# Fitting a nanobody to ribonuclease HI

The surface of bacterial ribonuclease HI that this nanobody covers is largely helical, bordered by loops and a strand, and it mixes hydrophobic side chains with polar groups. All structures and binding effects described here come from computation, not measurement.

Target: MYQMYSDGGARGNPGRAATGIIIKDQTGKTLYRLSKYLGIATNNQAEYAALIQGLKFLTQKGIKIVACYLDSELVVRQLNGLYRIKDQKIKEKYQQLSLLISKFKKVTFKHIYRENNVEADKLVNQTLDKVDPVRN

Starting nanobody: DVQLVESGGGVVQPGGSLRLSCVASGYAFIRGLMGWYRQAPGKEREKVAHITAYGGTDYADSAKGRFTISRDESKNTVYLQMNSLRPEDTAAYYCRAIGIGPFGDYWGQGTLVTVSS

Folding the sequences together gives this model.
């Protein structure tokens, strides 16, 4: 089963936001690293954007079975139907994500602690650092 | 515990209509992605339509313009309205509830649809 580690974060909430995605094979070997600057977004919007970006990439690679790991317990609970989504922008992303999920044979979402998601977090921070004009 | 019970299948002539229903039990489940799939004899099961918890829909090319998926949260029910039926629509139709938990993928037992003159 392929593994996808995702993180989305903003500096400010809302603030400058980015995605970070690590895709591994079933042995844990890293195959792909993805990231994207989002402009201004909330942390929650960035988390959903990361999932959408990664799952779209996986569909283009013909991968049908994936386990997704993220450090946002809120997003995991929303995806599992345990929490109702009230924010309209998050509802739109949830609907987009749900239709993407339907293109797979199996997708799972599991909460992991931030200290176990450091590679994805690094990509977010590296992406945000590149858009900071005082980066040295 | 999630259970899906389909109904509304039957025999119809080409050009006819049927409305399939899928009643879901298990509270957390109806908030997920719901869909209809079909399997003709000797073929693989294929998507017909999906509907999200918030009303977004997606259709297979073979269903677009003829079939409509809808949901009624008050009855925990998902519908498939099938119009302009053709002989190639003959299949067993399955309700699917796509959960995201460890074993959140649930299927009904199916309802038969036969389109023949």
């Amino acid at each position: 089963m392929y593994q996808m580690y995702s993180d989305g974060g903003a500096r400010g909430n809302p603030g400058r936001a980015a995605t970070g995605i690590i895709i591994k094979d079933q042995t844990g070997k890293t195959l792909y690293r993805l990231s994207k600057y989002l402009g201004i977004a909330t942390n929650n919007q960035a988390e959903y954007a990361a999932l959408i970006q990664g799952l779209k990439f996986l569909t283009q690679k013909g991968i049908k079975i994936v386990a997704c790991y993220l450090d946002s317990e809120l997003v995991v609970r929303q995806l599992n139907g345990l929490y109702r989504i009230k924010d309209q922008k998050i509802k739109e992303k949830y609907q987009q994500l749900s239709l993407l999920i339907s293109k797979f044979k199996k997708v799972t979402f599991k909460h992991i602690y931030r200290e176990n998601n450091v590679e994805a977090d690094k990509l977010v921070n590296q992406t945000l650092d590149k858009v900071d004009p005082v980066r040295n | 515990d999630v259970q899906l019970v389909e109904s509304g299948g039957g025999v119809v002539q080409p050009g006819g209509s049927l409305r399939l229903s899928c009643v879901a039990s298990g509270y957390a489940f109806i908030r997920g992605l719901m869909g209809w799939y079909r399997q003709a004899p000797g073929k693989e099961r294929e998507k017909v339509a999906h509907i999200t918890a918030y009303g977004g829909t997606d259709y297979a090319d073979s269903a677009k313009g003829r079939f409509t998926i809808s949901r009624d949260e008050s009855k925990n029910t998902v519908y498939l309205q099938m119009n302009s039926l053709r002989p190639e629509d003959t299949a067993a139709y399955y309700c699917r509830a796509i959960g995201i938990g460890p074993f959140g993928d649930y299927w009904g037992q199916g309802t038969l649809v036969t389109v023949s003159s």

Numbering runs sequentially along each chain, without an antibody scheme. The starting nanobody is the current lead until a variant replaces it.

## 1. Positions 54 and 56

What happens on changing nanobody tyrosine 54 and glycine 56 to phenylalanine? Tyr54 hydrogen-bonds to the target's Ile85 backbone and rests against Ile85, Lys91, Tyr94 and Gln95, while Gly56's backbone bonds to target Gln95.

Predicted binding is weaker, with no reliable placement of the nanobody. The missing hydroxyl or the added bulk could be responsible.

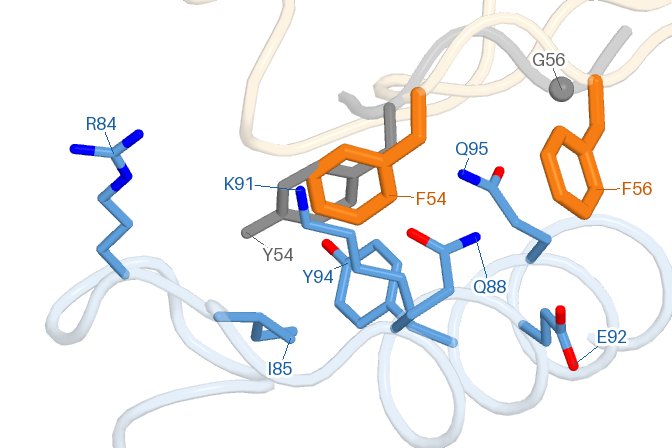
Tyrosine 54 and glycine 56 to phenylalanine near target Ile85, Tyr94 and Gln95, with old side chains gray, new ones orange and target residues blue. Each close-up shows one of several predicted models, with close polar atoms joined by dashes; some don't hold up in repeat predictions, and the text doesn't count them.

## 2. Position 58

Nanobody Asp58 lies against target Leu99, so does changing aspartate 58 to glutamate matter?

Predicted binding stays about level, and the edit is dropped. The longer acid meets the same leucine, which offers no partner for its charge.

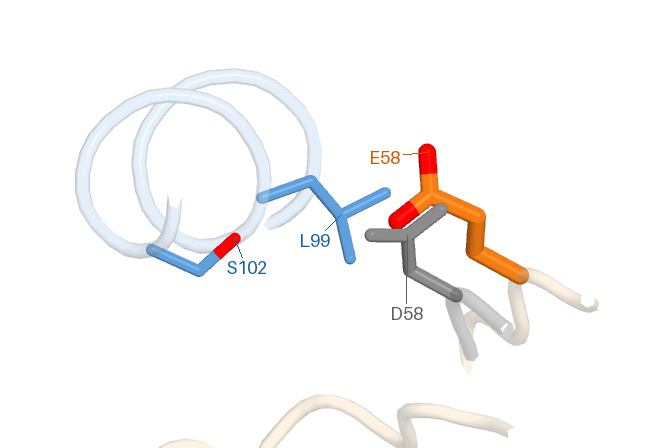
Aspartate 58 to glutamate, with target Leu99 and Ser102.

## 3. Positions 32 and 54

How about glycine 32 to arginine with tyrosine 54 to methionine? The glycine grazes target Tyr94, and the tyrosine bonds to target Ile85.

The pair weakens predicted binding and leaves the complex uncertain. Losing the aromatic ring and hydroxyl may hurt, as may crowding by arginine.

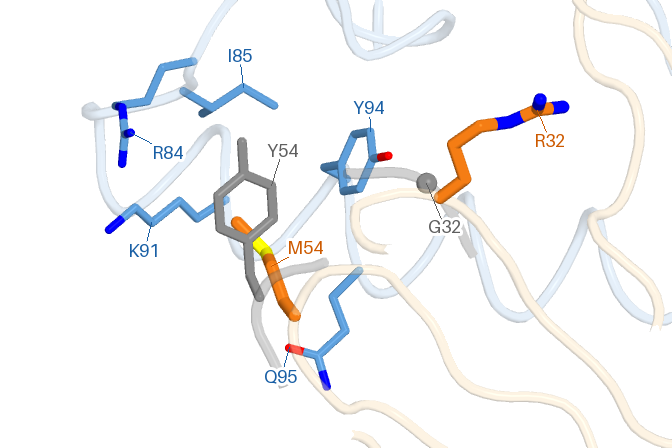
Glycine 32 to arginine and tyrosine 54 to methionine, near target Ile85 and Tyr94.

## 4. Position 56

Nanobody Gly56 holds target Gln95 through its backbone. What does changing glycine 56 to leucine do?

Predicted binding is stronger, and this variant becomes the current lead. Leu56 keeps the hydrogen bond and settles against target Gln95 and Leu99, probably burying surface that glycine leaves open.

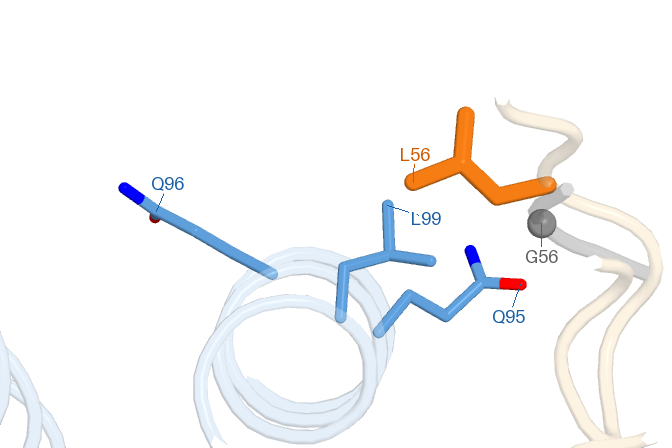
Glycine 56 to leucine, with target Gln95, Gln96 and Leu99.

## 5. Position 58

With Leu56 in place, nanobody Asp58 only brushes target Leu99. How does aspartate 58 to glutamate fare here?

There is little change in predicted binding, so the current lead stands. Glu58 reaches Leu99, but nanobody Glu73 loses its salt bridge to target Arg84, possibly offsetting that contact.

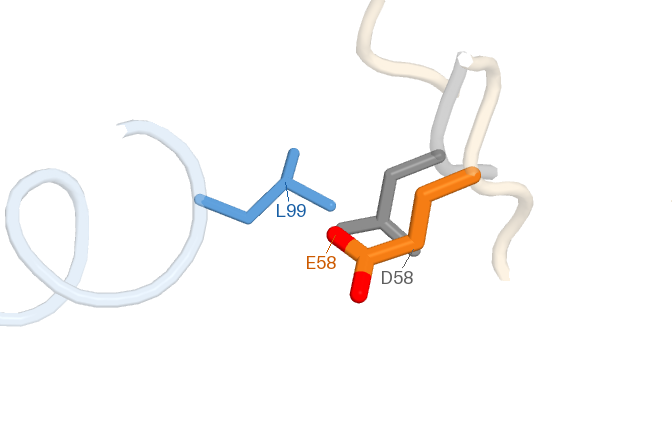
Aspartate 58 to glutamate beside target Leu99.

## 6. Position 34

Does changing methionine 34 to leucine matter, when the methionine has no lasting target contact?

Predicted binding is essentially unchanged, and methionine stays. Although nanobody Ile100 gains contact with target Ser98, Leu34 itself remains out of the interface.

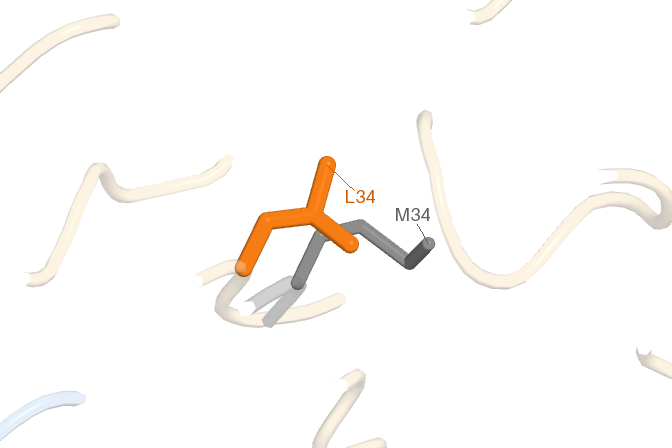
Methionine 34 to leucine, with no target residue close enough to show.

## 7. Position 30

What about isoleucine 30 to leucine, at another CDR1 position without steady target contact?

The variant roughly matches the current lead in predicted binding and is set aside. Leu30 skims target Arg84, apparently too lightly to count.

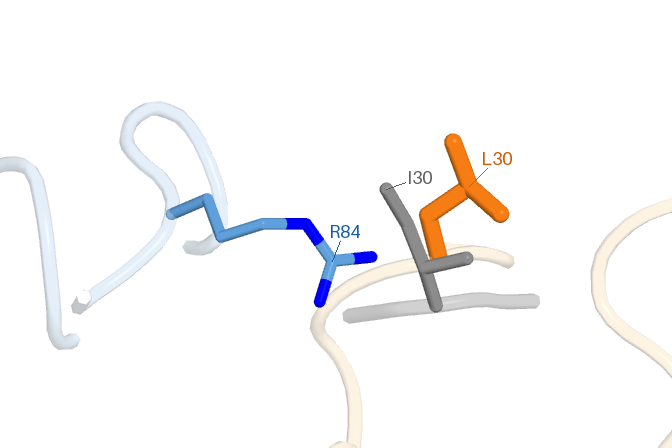
Isoleucine 30 to leucine near target Arg84.

## 8. Position 58

Nanobody Asp58 still just brushes target Leu99. What follows from changing aspartate 58 to histidine?

Stronger predicted binding makes this the current lead. His58 rests on Leu99, where a mostly neutral ring may suit the hydrocarbon better than either acid.

The nanobody also shifts: its Leu33 meets target Ile101, and its Tyr37 and Lys47 hydrogen-bond to target Ser102. Its Thr52 leaves target Leu99, while its Tyr54 contact and Leu56 bond with target Gln95 are lost.

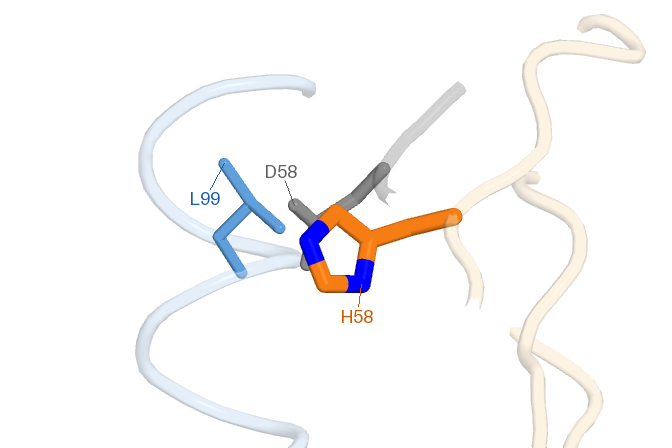
Aspartate 58 to histidine beside target Leu99.

## 9. Position 32

What does glycine 32 to serine do where the glycine grazes target Tyr94?

Binding is predicted to be weaker. Ser32 finds no steady partner, though nanobody Thr52 gains contact with Tyr94. The contacts do not readily explain the loss.

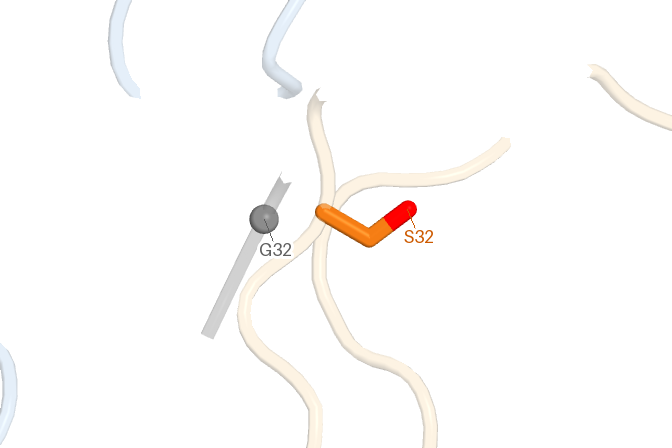
Glycine 32 to serine, with no target residue near enough to draw.

## 10. Position 98

In CDR3, Ile98 leans on target Ile101. What comes of changing isoleucine 98 to aspartate?

Predicted binding is far weaker, and no dependable arrangement emerges. Replacing a hydrophobic contact with a charge that must shed water is probably costly.

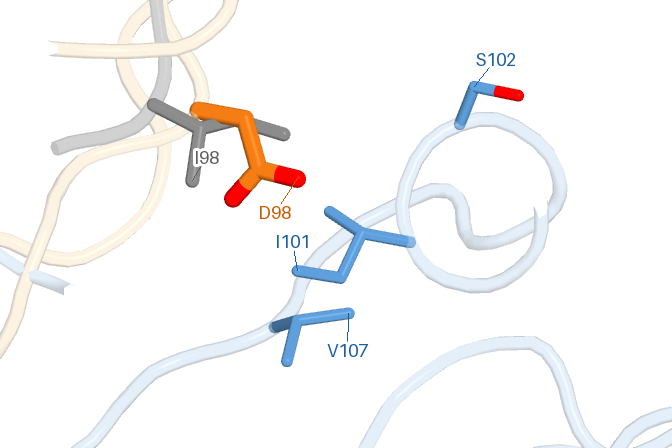
Isoleucine 98 to aspartate, overlaid on the earlier pose, with target Ile101, Ser102 and Val107.

## 11. Position 52

Nanobody Thr52 lightly touches target Tyr94 and Ser98. How does threonine 52 to leucine fare?

It greatly weakens predicted binding, leaving the nanobody's position unresolved. Leucine may be too large here, and it lacks threonine's hydroxyl.

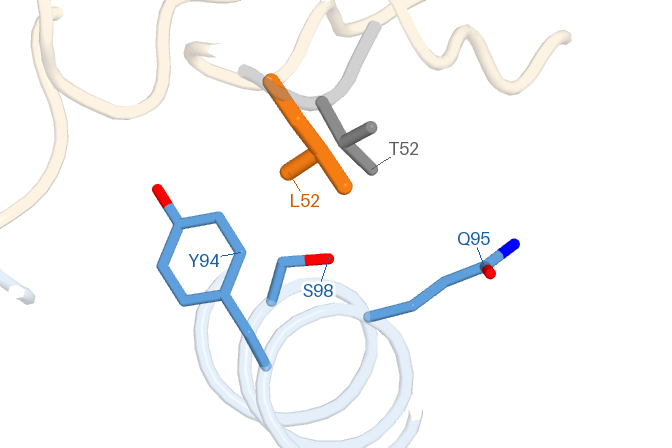
Threonine 52 to leucine, with target Tyr94, Gln95 and Ser98.

## 12. Positions 99 and 100

What if glycine 99 to aspartate accompanies isoleucine 100 to leucine? The glycine shares a backbone hydrogen bond with target Gly81, and the isoleucine skims target Asn80.

Predicted binding is much weaker. Asp99 scarcely reaches Asn80, while Leu100 bonds to it through its backbone and contacts target Leu79, Ile101 and Phe109. Nanobody Tyr54 loses contact with target Lys91. These contacts do not explain so large a drop, and neither edit is tested alone.

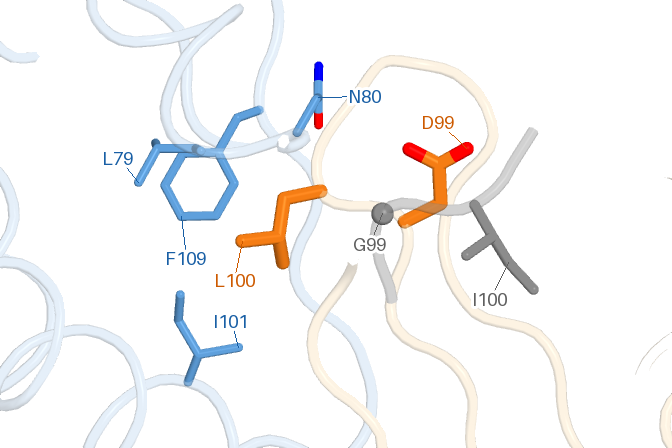
Glycine 99 to aspartate and isoleucine 100 to leucine, with the old binder overlaid on the new pose, near target Leu79, Asn80, Ile101 and Phe109.

## 13. Positions 31 and 54

How do arginine 31 to glycine and tyrosine 54 to phenylalanine combine? The arginine presses against the like-charged target Arg84, and the tyrosine bonds to target Ile85.

Together they give weaker predicted binding. Gly31 just touches target Gly81. Phe54 keeps the ring contacts with target Ile85, Lys91 and Tyr94 but loses the hydrogen bond, a plausible cause, though losing Arg31 may contribute.

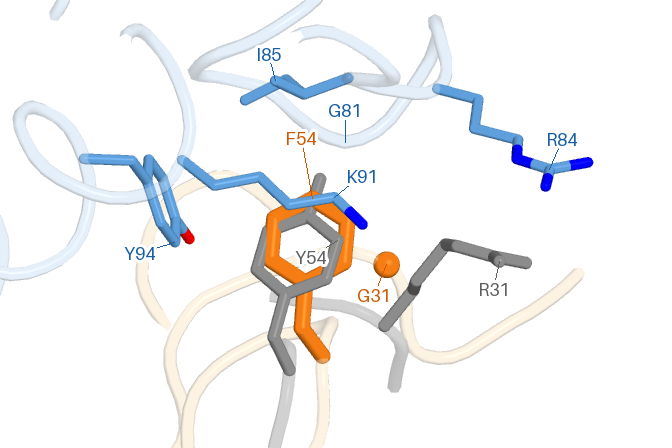
Arginine 31 to glycine and tyrosine 54 to phenylalanine, with target Gly81, Arg84 and Ile85.

## 14. Positions 58 and 99

What results from histidine 58 to glutamate with glycine 99 to arginine? The histidine rests on target Leu99, and the glycine bonds to target Gly81.

Predicted binding is far stronger, and both edits enter the current lead. Glu58 still contacts Leu99, while Arg99 has no steady partner.

The nanobody shifts again, giving up its Leu33 contact with target Ile101 and its Tyr37 bond to target Ser102. Its Thr52 regains target Leu99, its Tyr54 and Leu56 regain target Gln95, and its Arg31 charge moves away from target Arg84. Since glutamate earlier only matches aspartate, Arg99 may help by reshaping CDR3, but no variant isolates it.

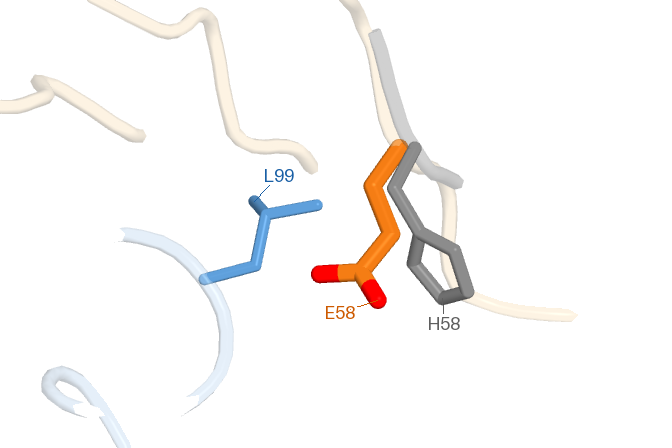
Histidine 58 to glutamate beside target Leu99, with the old binder overlaid on the new pose.

## 15. Positions 32 and 101

What about glycine 32 to tryptophan with glycine 101 to asparagine? The first grazes target Tyr94, and the second shares a backbone hydrogen bond with target Leu79.

Predicted binding hardly moves, and neither edit is kept. Trp32 has no lasting target contact. Asn101 touches target Leu79, Asn80 and Phe109 and bonds to Asn80, perhaps merely trading one hydrogen bond for another.

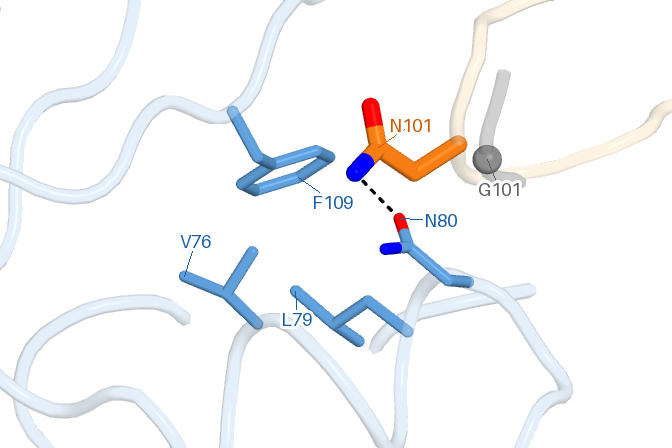
Glycine 101 to asparagine, with target Leu79, Asn80 and Phe109.

## 16. Position 96

Nanobody Arg96 hydrogen-bonds to the backbone of target Ser102. What does arginine 96 to serine do?

The result is much weaker predicted binding. Serine seems too short to reach the target. Nanobody Ile98 also loses Ser102, and nanobody Gly101 loses its bond to target Leu79, suggesting that arginine helps seat CDR3.

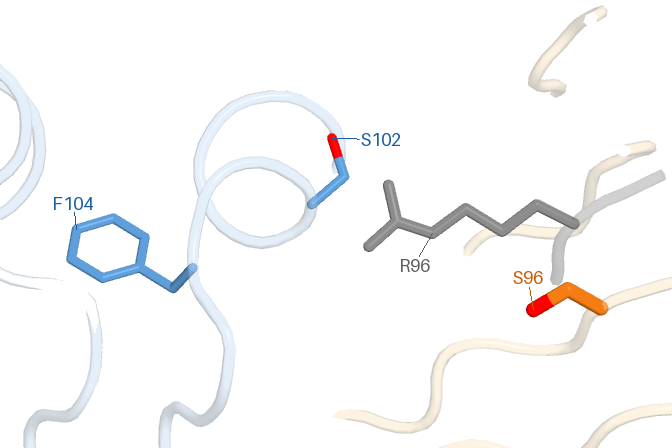
Arginine 96 to serine, with target Ser102 and Phe104.

## What this surface favors

The best design is variant 14, with far stronger predicted binding than the start and a confidently modelled interface. Its net edits are glycine 56 to leucine, aspartate 58 to glutamate and glycine 99 to arginine.

Final nanobody: DVQLVESGGGVVQPGGSLRLSCVASGYAFIRGLMGWYRQAPGKEREKVAHITAYGLTEYADSAKGRFTISRDESKNTVYLQMNSLRPEDTAAYYCRAIRIGPFGDYWGQGTLVTVSS

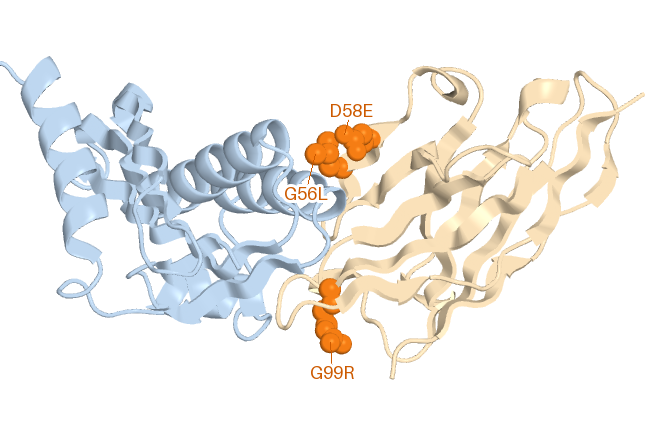
The final complex, with the target pale blue, the nanobody pale orange and side chains that differ from the start as orange spheres.

In CDR2, the predictions favor a small, polar Thr52, a Tyr54 whose hydroxyl can reach target Ile85, and a hydrophobic Leu56 beside target Gln95. Position 58 accepts several side chains against target Leu99, with Glu58 doing best when paired with nanobody Arg99.

In CDR3, they favor a long hydrogen-bond donor, Arg96, and a hydrophobic Ile98 near target Ser102. Nanobody Ile100 covers the hydrophobic patch around target Leu79 and Phe109, and nanobody Phe103, never varied, lies along target Lys105 to Val107.

The predictions argue against serine at nanobody positions 32 or 96, leucine at 52, aspartate at 98, and Asp99 combined with Leu100. Replacing Tyr54 also looks unfavorable, although it is only ever tried alongside another edit.